Side-chain swaps in a minibinder against a Streptomyces primase/polymerase domain protein

The target was a Streptomyces protein containing a bifunctional DNA primase/polymerase N-terminal domain. Its binding site combined strands and loops bearing both nonpolar and charged side chains.

Target sequence, possibly a single domain: MALTRWTKAMEWLAAAAEDPQAYERDCRRGGAGIHLLAAGRLWDVLIVPACLGLRAADMLDDLPRVGPGPVLLDGRRREVGFFLPPDPGATWVGDGTRHITQGGWIAAPAPHCRWGDLRWLVPPDGSGALTTPRAMELALHRATRELVRCHGTPTHTGRSPHRRADGTSTAIDSTGRQGR

Starting 70-residue minibinder: MSQIKKVEKILDKHFAENGINAKEVLAEATKNGELDPEVIMVAVFGWIVDDPEDIKKVKAALKELRKVLA

In silico complex, binder last:
């Protein structure tokens, strides 16, 4: 029988580990499989704040042609990572946005596991499918607009006494912090 | 020296400049009773390392932690 989908997903992740066989042995023993995986060869990771990333992931899931590639959430640090094709020359901008490519690495649990607040929102399935840069740009643009709209709507009846003119309070994490 | 104290010493050695509190890191990393070198590094840095100097520190610390926690 061919390998199961879970096994193929594990092997796909293991290919980025420093010791793929150690990774696979740990996963087969029922471990969470939290290991350091090198970015840049098989995939890059685009990290965004969770408020933006969760919205973007929903928007990617709604696209009619292709669902998202793997998506990882760190609930403790409130970050979401999207797995994209390697492109060390790509430019991604945004407050709290980081592009992890050649020379960087991430920690990730095994495909069907979680470790504390670190878990897959969209686990790899072994196919090697990744979110395309164009789909990612579209989802982030839409998520950013939605996030700005939500922050521009008062959640309280009055003004906050700590706020200045709208410039600072209407800025989402991406306004005065992005690209600076 | 206990295993926990050895780990605290390793974290202080490599990550004092990063402003981490080794005791707090270990309390977080051992919430569920397991002490694992990779889990400890996630507690220090989260799931991402892309600064070359931090990568060097992480690799050096993992080497020592693997010996202590083998």
């Amino acid at each position: 029988m061919a390998l199961t989908r879970w096994t193929k997903a594990m092997e796909w992740l293991a290919a980025a580990a420093e010791d793929p066989q150690a990774y696979e042995r740990d996963c087969r023993r029922g471990g969470a499989g939290i290991h350091l995986l090198a970015a840049g060869r098989l995939w890059d990771v685009l990290i965004v704040p969770a408020c933006l990333g969760l919205r973007a992931a929903d928007m990617l899931d709604d696209l009619p042609r292709v669902g998202p590639g793997p998506v990882l959430l760190d609930g403790r640090r409130r970050e979401v990572g999207f797995f994209l094709p390697p492109d060390p020359g790509a430019t991604w901008v945004g407050d709290g946005t980081r592009h992890i490519t050649q020379g960087g690495w991430i920690a990730a649990p095994a495909p069907h596991c979680r470790w504390g607040d670190l878990r897959w929102l969209v686990p790899p399935d072994g196919s090697g499918a990744l979110t395309t840069p164009r789909a990612m740009e579209l989802a982030l643009h839409r998520a950013t607009r939605e996030l700005v709209r939500c922050h521009g709507t008062p959640t309280h009846t009055g003004r906050s006494p700590h706020r200045r003119a709208d410039g600072t309070s209407t800025a989402i994490d991406s306004t005065g912090r992005q690209g600076r | 020296m206990s295993q926990i104290k050895k780990v605290e010493k390793i974290l202080d050695k490599h990550f004092a400049e990063n402003g981490i509190n080794a005791k707090e890191v270990l309390a977080e990393a051992t919430k569920n009773g397991e002490l694992d070198p990779e889990v400890i590094m996630v507690a220090v840095f989260g799931w991402i390392v892309d600064d070359p100097e931090d990568i060097k520190k992480v690799k050096a610390a993992l080497k020592e932690l693997r010996k202590v926690l083998a």

All structures and binding effects here were computed, and none was measured. Each design was made from and compared with the baseline, meaning the best design so far, and every swap was in the binder.

1. Ile48Val and Val49Ile changed neighboring loop residues. Ile48 had rested against target Ile47, Arg98 and Ile100, while Val49 shared a backbone hydrogen bond with target Trp105. Under these swaps, predicted affinity moved upward. Those contacts survived, and Ile49 also reached target Leu36, although binder Val42 left target Ile34. The loop may have fitted better, but neither swap could be credited alone. Both entered the baseline.

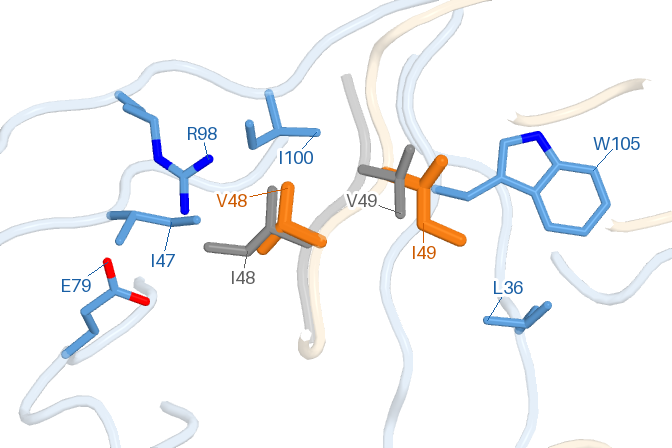
Ile48Val and Val49Ile near target Leu36, Ile47, Arg98, Ile100 and Trp105, with old side chains gray, new ones orange and target residues blue. Here and below, any dashes link polar atoms that lie close in one sampled model; the discussion ignores those that don't recur across predictions.

2. Val42Ile and Asp50Tyr replaced residues touching target Trp115 and Ile100, respectively. When they were introduced, what we saw was far looser predicted binding. The binder could no longer be placed reliably. Added bulk at either position might have been responsible, as might losing the negative charge that had paired with target Arg98 in the starting design.

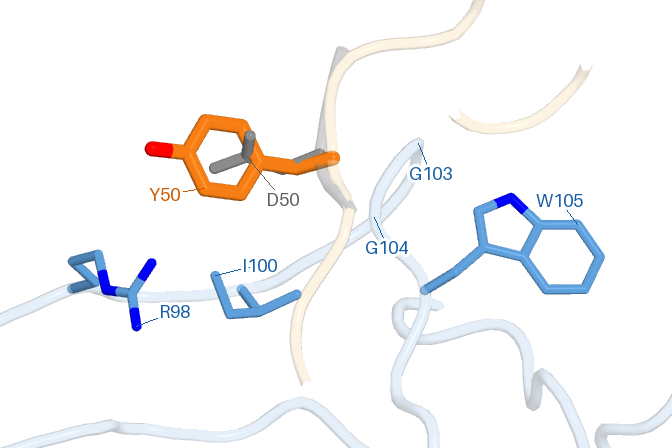
Asp50Tyr near target Arg98, Ile100 and Trp105.

3. Glu38Asp shortened a helix 3 side chain lying against target Ile34. With this swap made, binding was expected to be poorer. Asp38 kept both the charge and the contact, and the backbone of binder Val42 gained a hydrogen bond to target Arg76, so the contacts did not explain the decline.

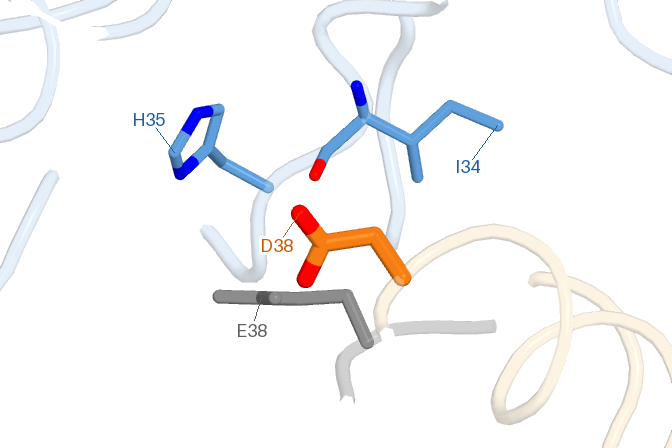
Glu38Asp near target Ile34 and His35.

4. Val42Ala trimmed a residue touching target Trp115, and Val48Leu enlarged one touching target Ile47, Arg98 and Ile100. So here was the deal with this variant: it was predicted to bind far worse. No dependable bound arrangement emerged. Lost packing at 42 and a poor fit at 48 were both plausible, and this design could not separate them.

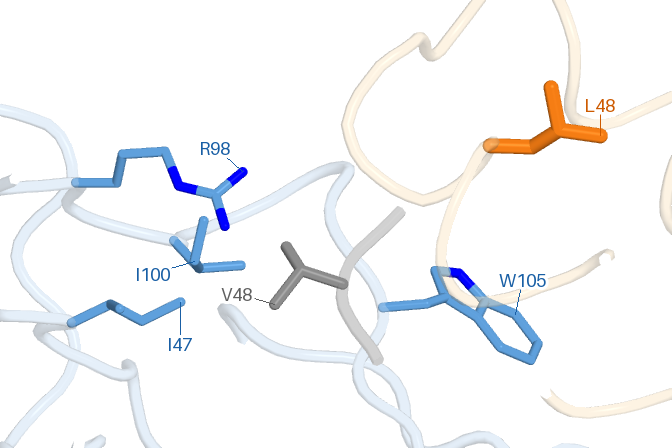
Val48Leu, overlaid on the earlier design's pose, near target Ile47, Arg98 and Ile100.

5. Trp47Glu replaced a loop residue nestled among target Val45, Ile47, Leu72, Gly81, Ile106 and Leu118. The tryptophan also hydrogen-bonded to target Asp74 and Glu79 and, backbone to backbone, to Ala107. Computed affinity following the swap turned out far lower, and the binder's placement became uncertain. Glutamate probably left the nonpolar pocket underfilled while bringing a negative charge close to two acids.

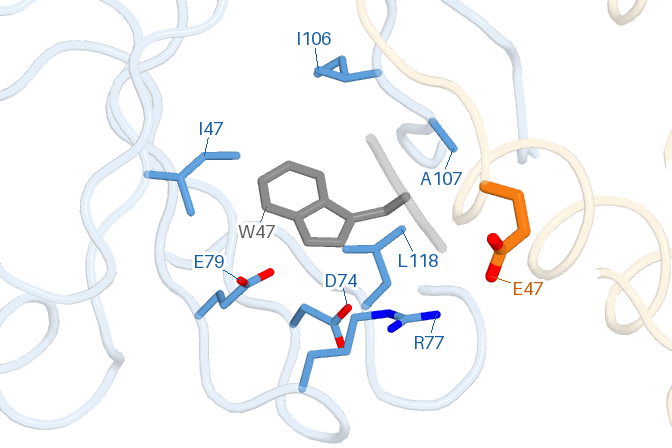
Trp47Glu, overlaid on the earlier design's pose, near target Ile47, Asp74, Glu79 and Ile106.

6. Glu38Gly removed the side chain that leaned on target Ile34. Under this swap, modelled affinity hardly moved, and the baseline was kept. Gly38 only grazed Ile34. Elsewhere, the binder's Ala43 backbone hydrogen-bonded to target Arg76, its Val58 met target Leu36, and its Glu28 approached the similarly charged target Asp117. Either the glutamate contributed little here, or gains and losses cancelled.

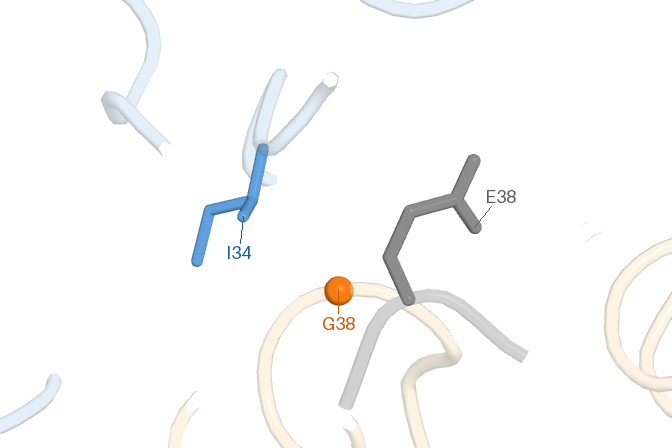
Glu38Gly near target Ile34.

7. Ile49Val was paired with Ile55Arg. Ile49 had touched target Leu36, and Ile55, in helix 4, had lain against target Trp105. On introducing both, we saw looser predicted binding. Val49 lost Leu36 but kept its backbone bond, while Arg55 still touched Trp105 and hydrogen-bonded to the backbone of target Gly103. That new bond apparently failed to offset the cost of one or both swaps.

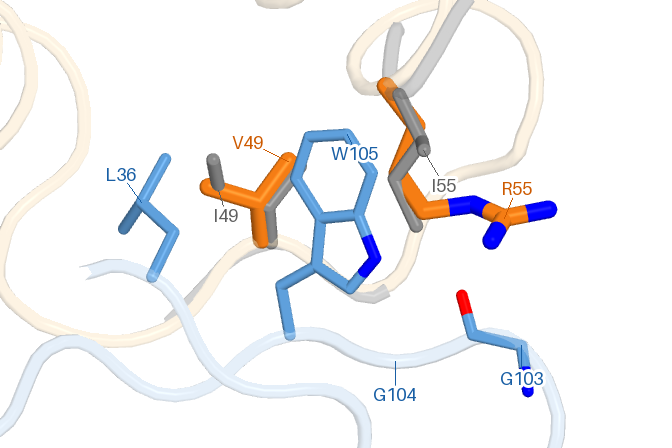
Ile55Arg and Ile49Val near target Leu36, Gly103 and Trp105.

8. Val39Met lengthened a helix 3 residue in contact with target Trp115. Once it was made, binding was predicted to be poorer. Met39 touched target Ile34 instead, suggesting that the longer chain did not fit beside the tryptophan.

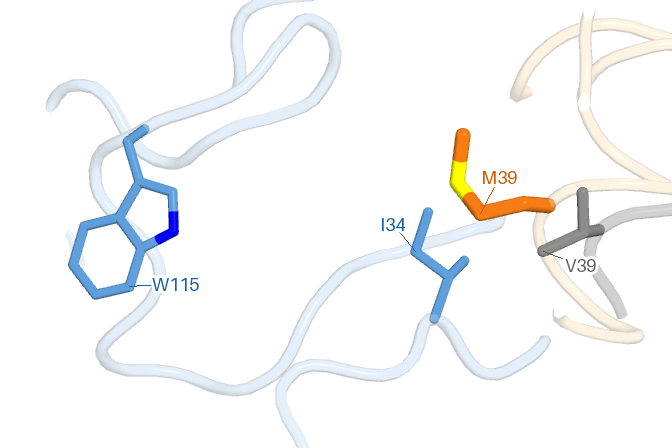
Val39Met near target Ile34 and Trp115.

9. Trp47Arg put a positive charge where tryptophan had filled the pocket beside target Asp74 and Glu79. The story with this variant was that it bound far worse in the prediction, with no trustworthy placement. Since both charges had fared badly, the pocket seemed to need the broad aromatic ring more than a partner for its acids.

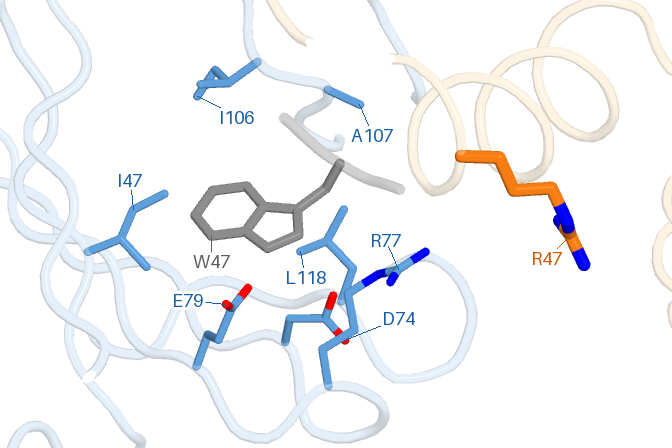
Trp47Arg, overlaid on the earlier design's pose, near target Asp74, Glu79, Ile106 and Leu118.

10. Val48Leu, now alone, changed the residue facing target Ile47, Arg98 and Ile100. Predicted affinity afterward turned out far lower, and the bound geometry was unresolved. This swap was therefore enough to account for design 4. Valine and isoleucine both branch at the beta carbon, next to the backbone, whereas leucine branches farther out, so shape probably mattered more than size.

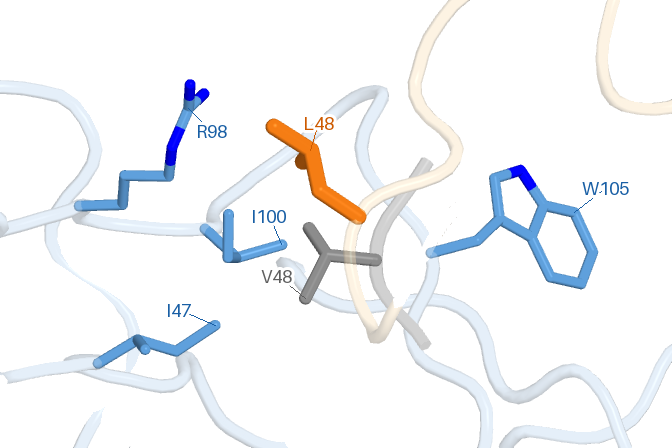
Val48Leu near target Ile47, Arg98, Ile100 and Trp105.

11. Phe45Ile replaced a helix 3 ring that only brushed target Arg77. Under this swap, computed affinity moved downward, and the binder had no reliable position. So slight a contact hardly explained the loss; the ring may have supported the binder's own fold.

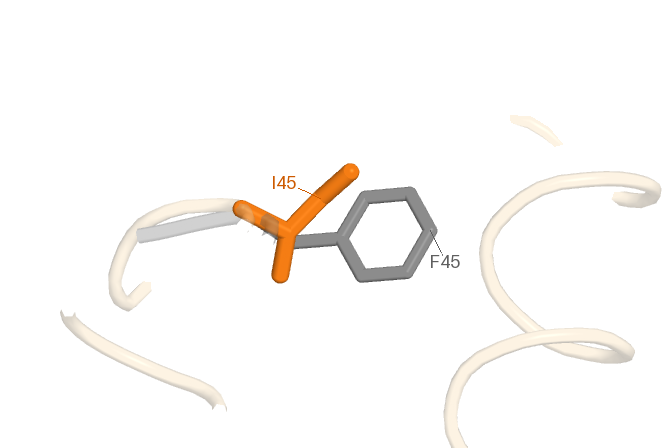
Phe45Ile, with no target residue close enough to be drawn.

12. Glu34Pro altered a loop residue that made no lasting contact with the target. When it was introduced, what we saw was far tighter predicted binding, and this design became the baseline. Pro34 made no lasting contact either, so any explanation had to be indirect. Proline restricts backbone rotation and may have held the loop in a shape suited to binding.

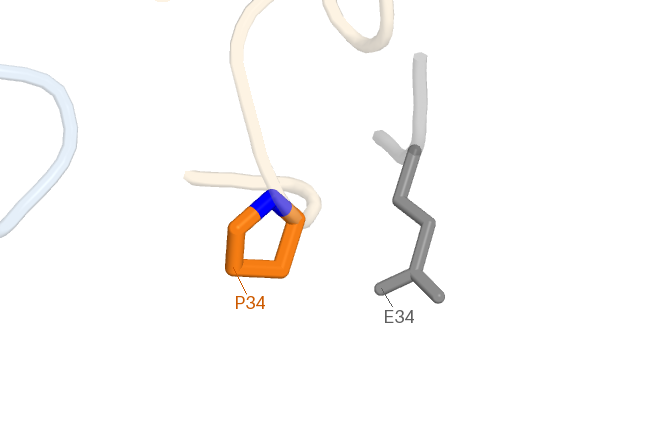
Glu34Pro, with no target residue near enough to show.

13. Val39Ala shrank the side chain resting on target Trp115. With this swap made, binding was expected to be better, and it was carried forward. Ala39 only skimmed target Ile34 and Trp115, while binder Asn32 gained contact with target Gly116. Together with the methionine result, this suggested that a small residue let the nearby binder surface settle against the target loop.

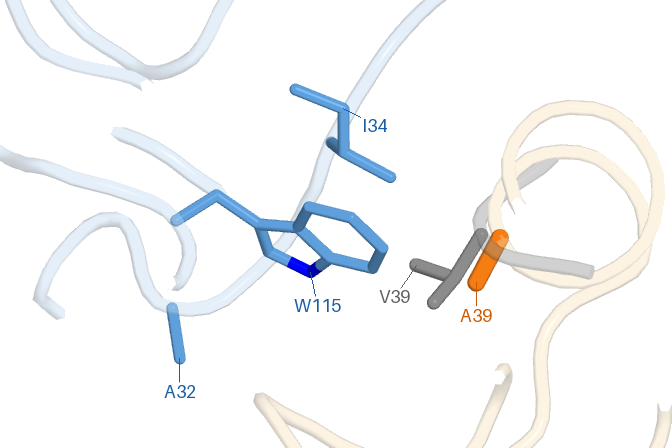
Val39Ala near target Ala32, Ile34 and Trp115.

14. Val42Thr exchanged a methyl group for a hydroxyl in a residue that now sat against target Ile34 and Trp115. Here was the deal with this variant: it was modelled to bind far worse. Thr42 made only glancing contact with target Ile34, Arg77 and Ala107. Binder Trp47 gained packing, but Asn32 lost target Trp115 and Glu38 lost a hydrogen bond to target His35. Threonine resembles valine in shape, so polarity in a nonpolar patch was the likely problem.

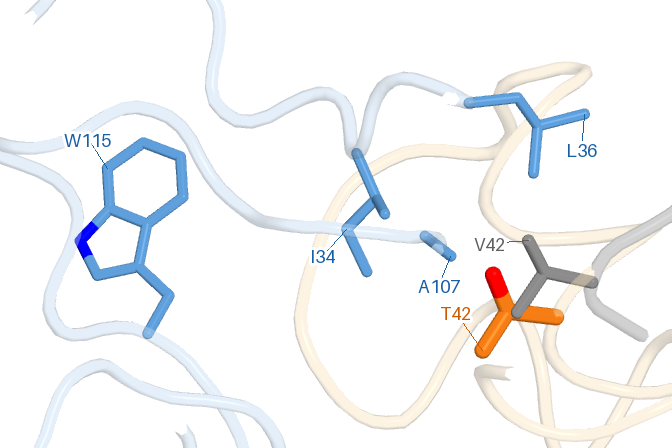
Val42Thr near target Ile34, Ala107 and Trp115.

15. Ile49Leu changed a residue whose only steady contact in this baseline was its backbone bond to target Trp105. Computed affinity following the swap turned out far lower. Leu49 kept the bond and reached target Leu36, but among other shifts, binder Asn32 lost target Trp115 and Gly116. Touching Leu36 was evidently not enough. Beta branching may have helped keep the loop extended for backbone pairing.

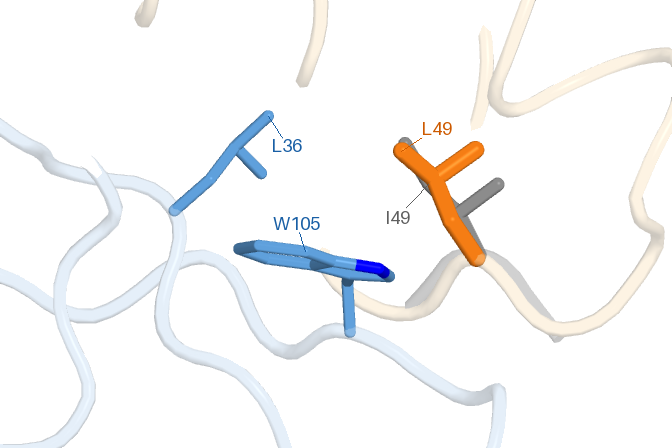
Ile49Leu near target Leu36 and Trp105.

16. Ala39Thr enlarged a residue lightly touching target Ile34 and Trp115, while Lys59Ala cut back a helix 4 residue lying on target Trp105. Under the pair, predicted affinity moved sharply downward. Thr39 just grazed Ile34, Ala59 had no stable contact, and binder Asn32 and Glu38 lost their links to target Gly116 and Leu36, respectively. Crowding at 39, lost packing at 59, or both could have been responsible.

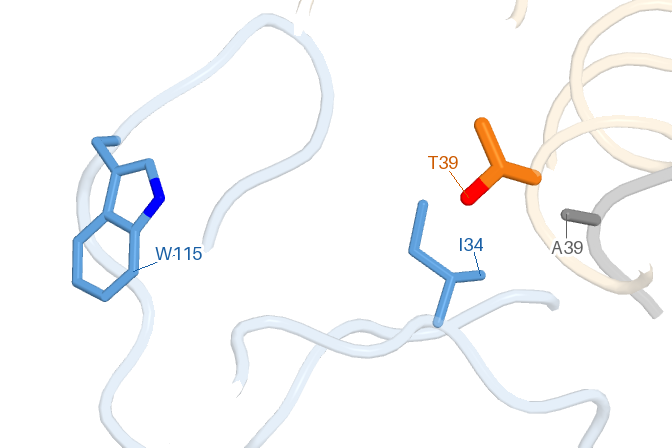
Ala39Thr near target Ile34 and Trp115.

17. Gly46Asp added an acid to the loop just before binder Trp47, where glycine had scarcely reached target Arg77. On introducing it, we saw far looser predicted binding. Asp46 lay against Arg77 and formed a salt bridge with it, but the binder shifted and its Glu38 lost a hydrogen bond to the backbone of target Leu36. Glycine probably allowed a turn or a close approach that aspartate could not.

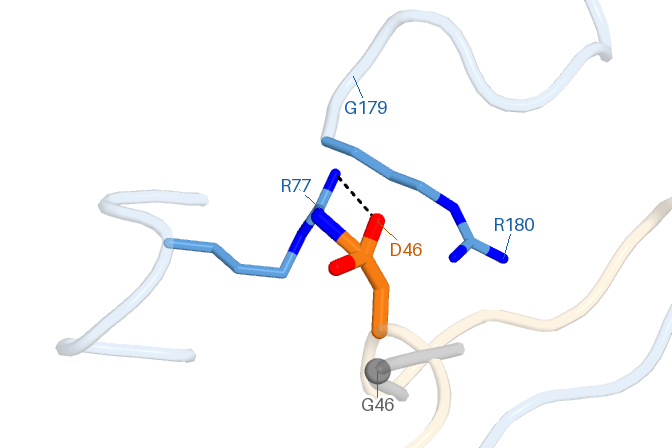
Gly46Asp near target Arg77, Gly179 and Arg180.

The best design overall was design 13, carrying Glu34Pro, Val39Ala, Ile48Val and Val49Ile. It was predicted to bind far better than the start, and its interface was modelled with confidence.

Final sequence: MSQIKKVEKILDKHFAENGINAKEVLAEATKNGPLDPEAIMVAVFGWVIDDPEDIKKVKAALKELRKVLA

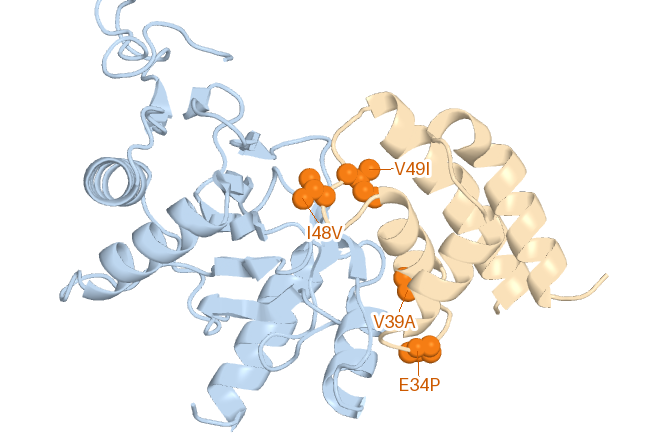
The final complex, with the target pale blue, the binder pale orange and side chains that differ from the start as orange spheres.

Taken together, the predictions favored a binder loop that paired its backbone with target Trp105 and Ala107 and placed Trp47 in the nonpolar pocket edged by target Asp74 and Glu79. Around that anchor, they favored glycine at 46 and beta-branched nonpolar residues at 48 and 49. In the final model, binder Asp50 formed a salt bridge with target Arg98, and binder Ile55, Val58, Lys59 and Leu62 covered target Trp105, although none of these was tested alone.

Elsewhere in the binder, the predictions favored nonpolar Val42 against target Ile34 and Trp115, a small alanine at 39, phenylalanine at 45 and proline at 34, the last two despite little or no target contact. They disfavored a charge at 47, leucine at 48 or 49, threonine at 42, methionine at 39 and aspartate at 38 or 46, even when such a swap created a new contact.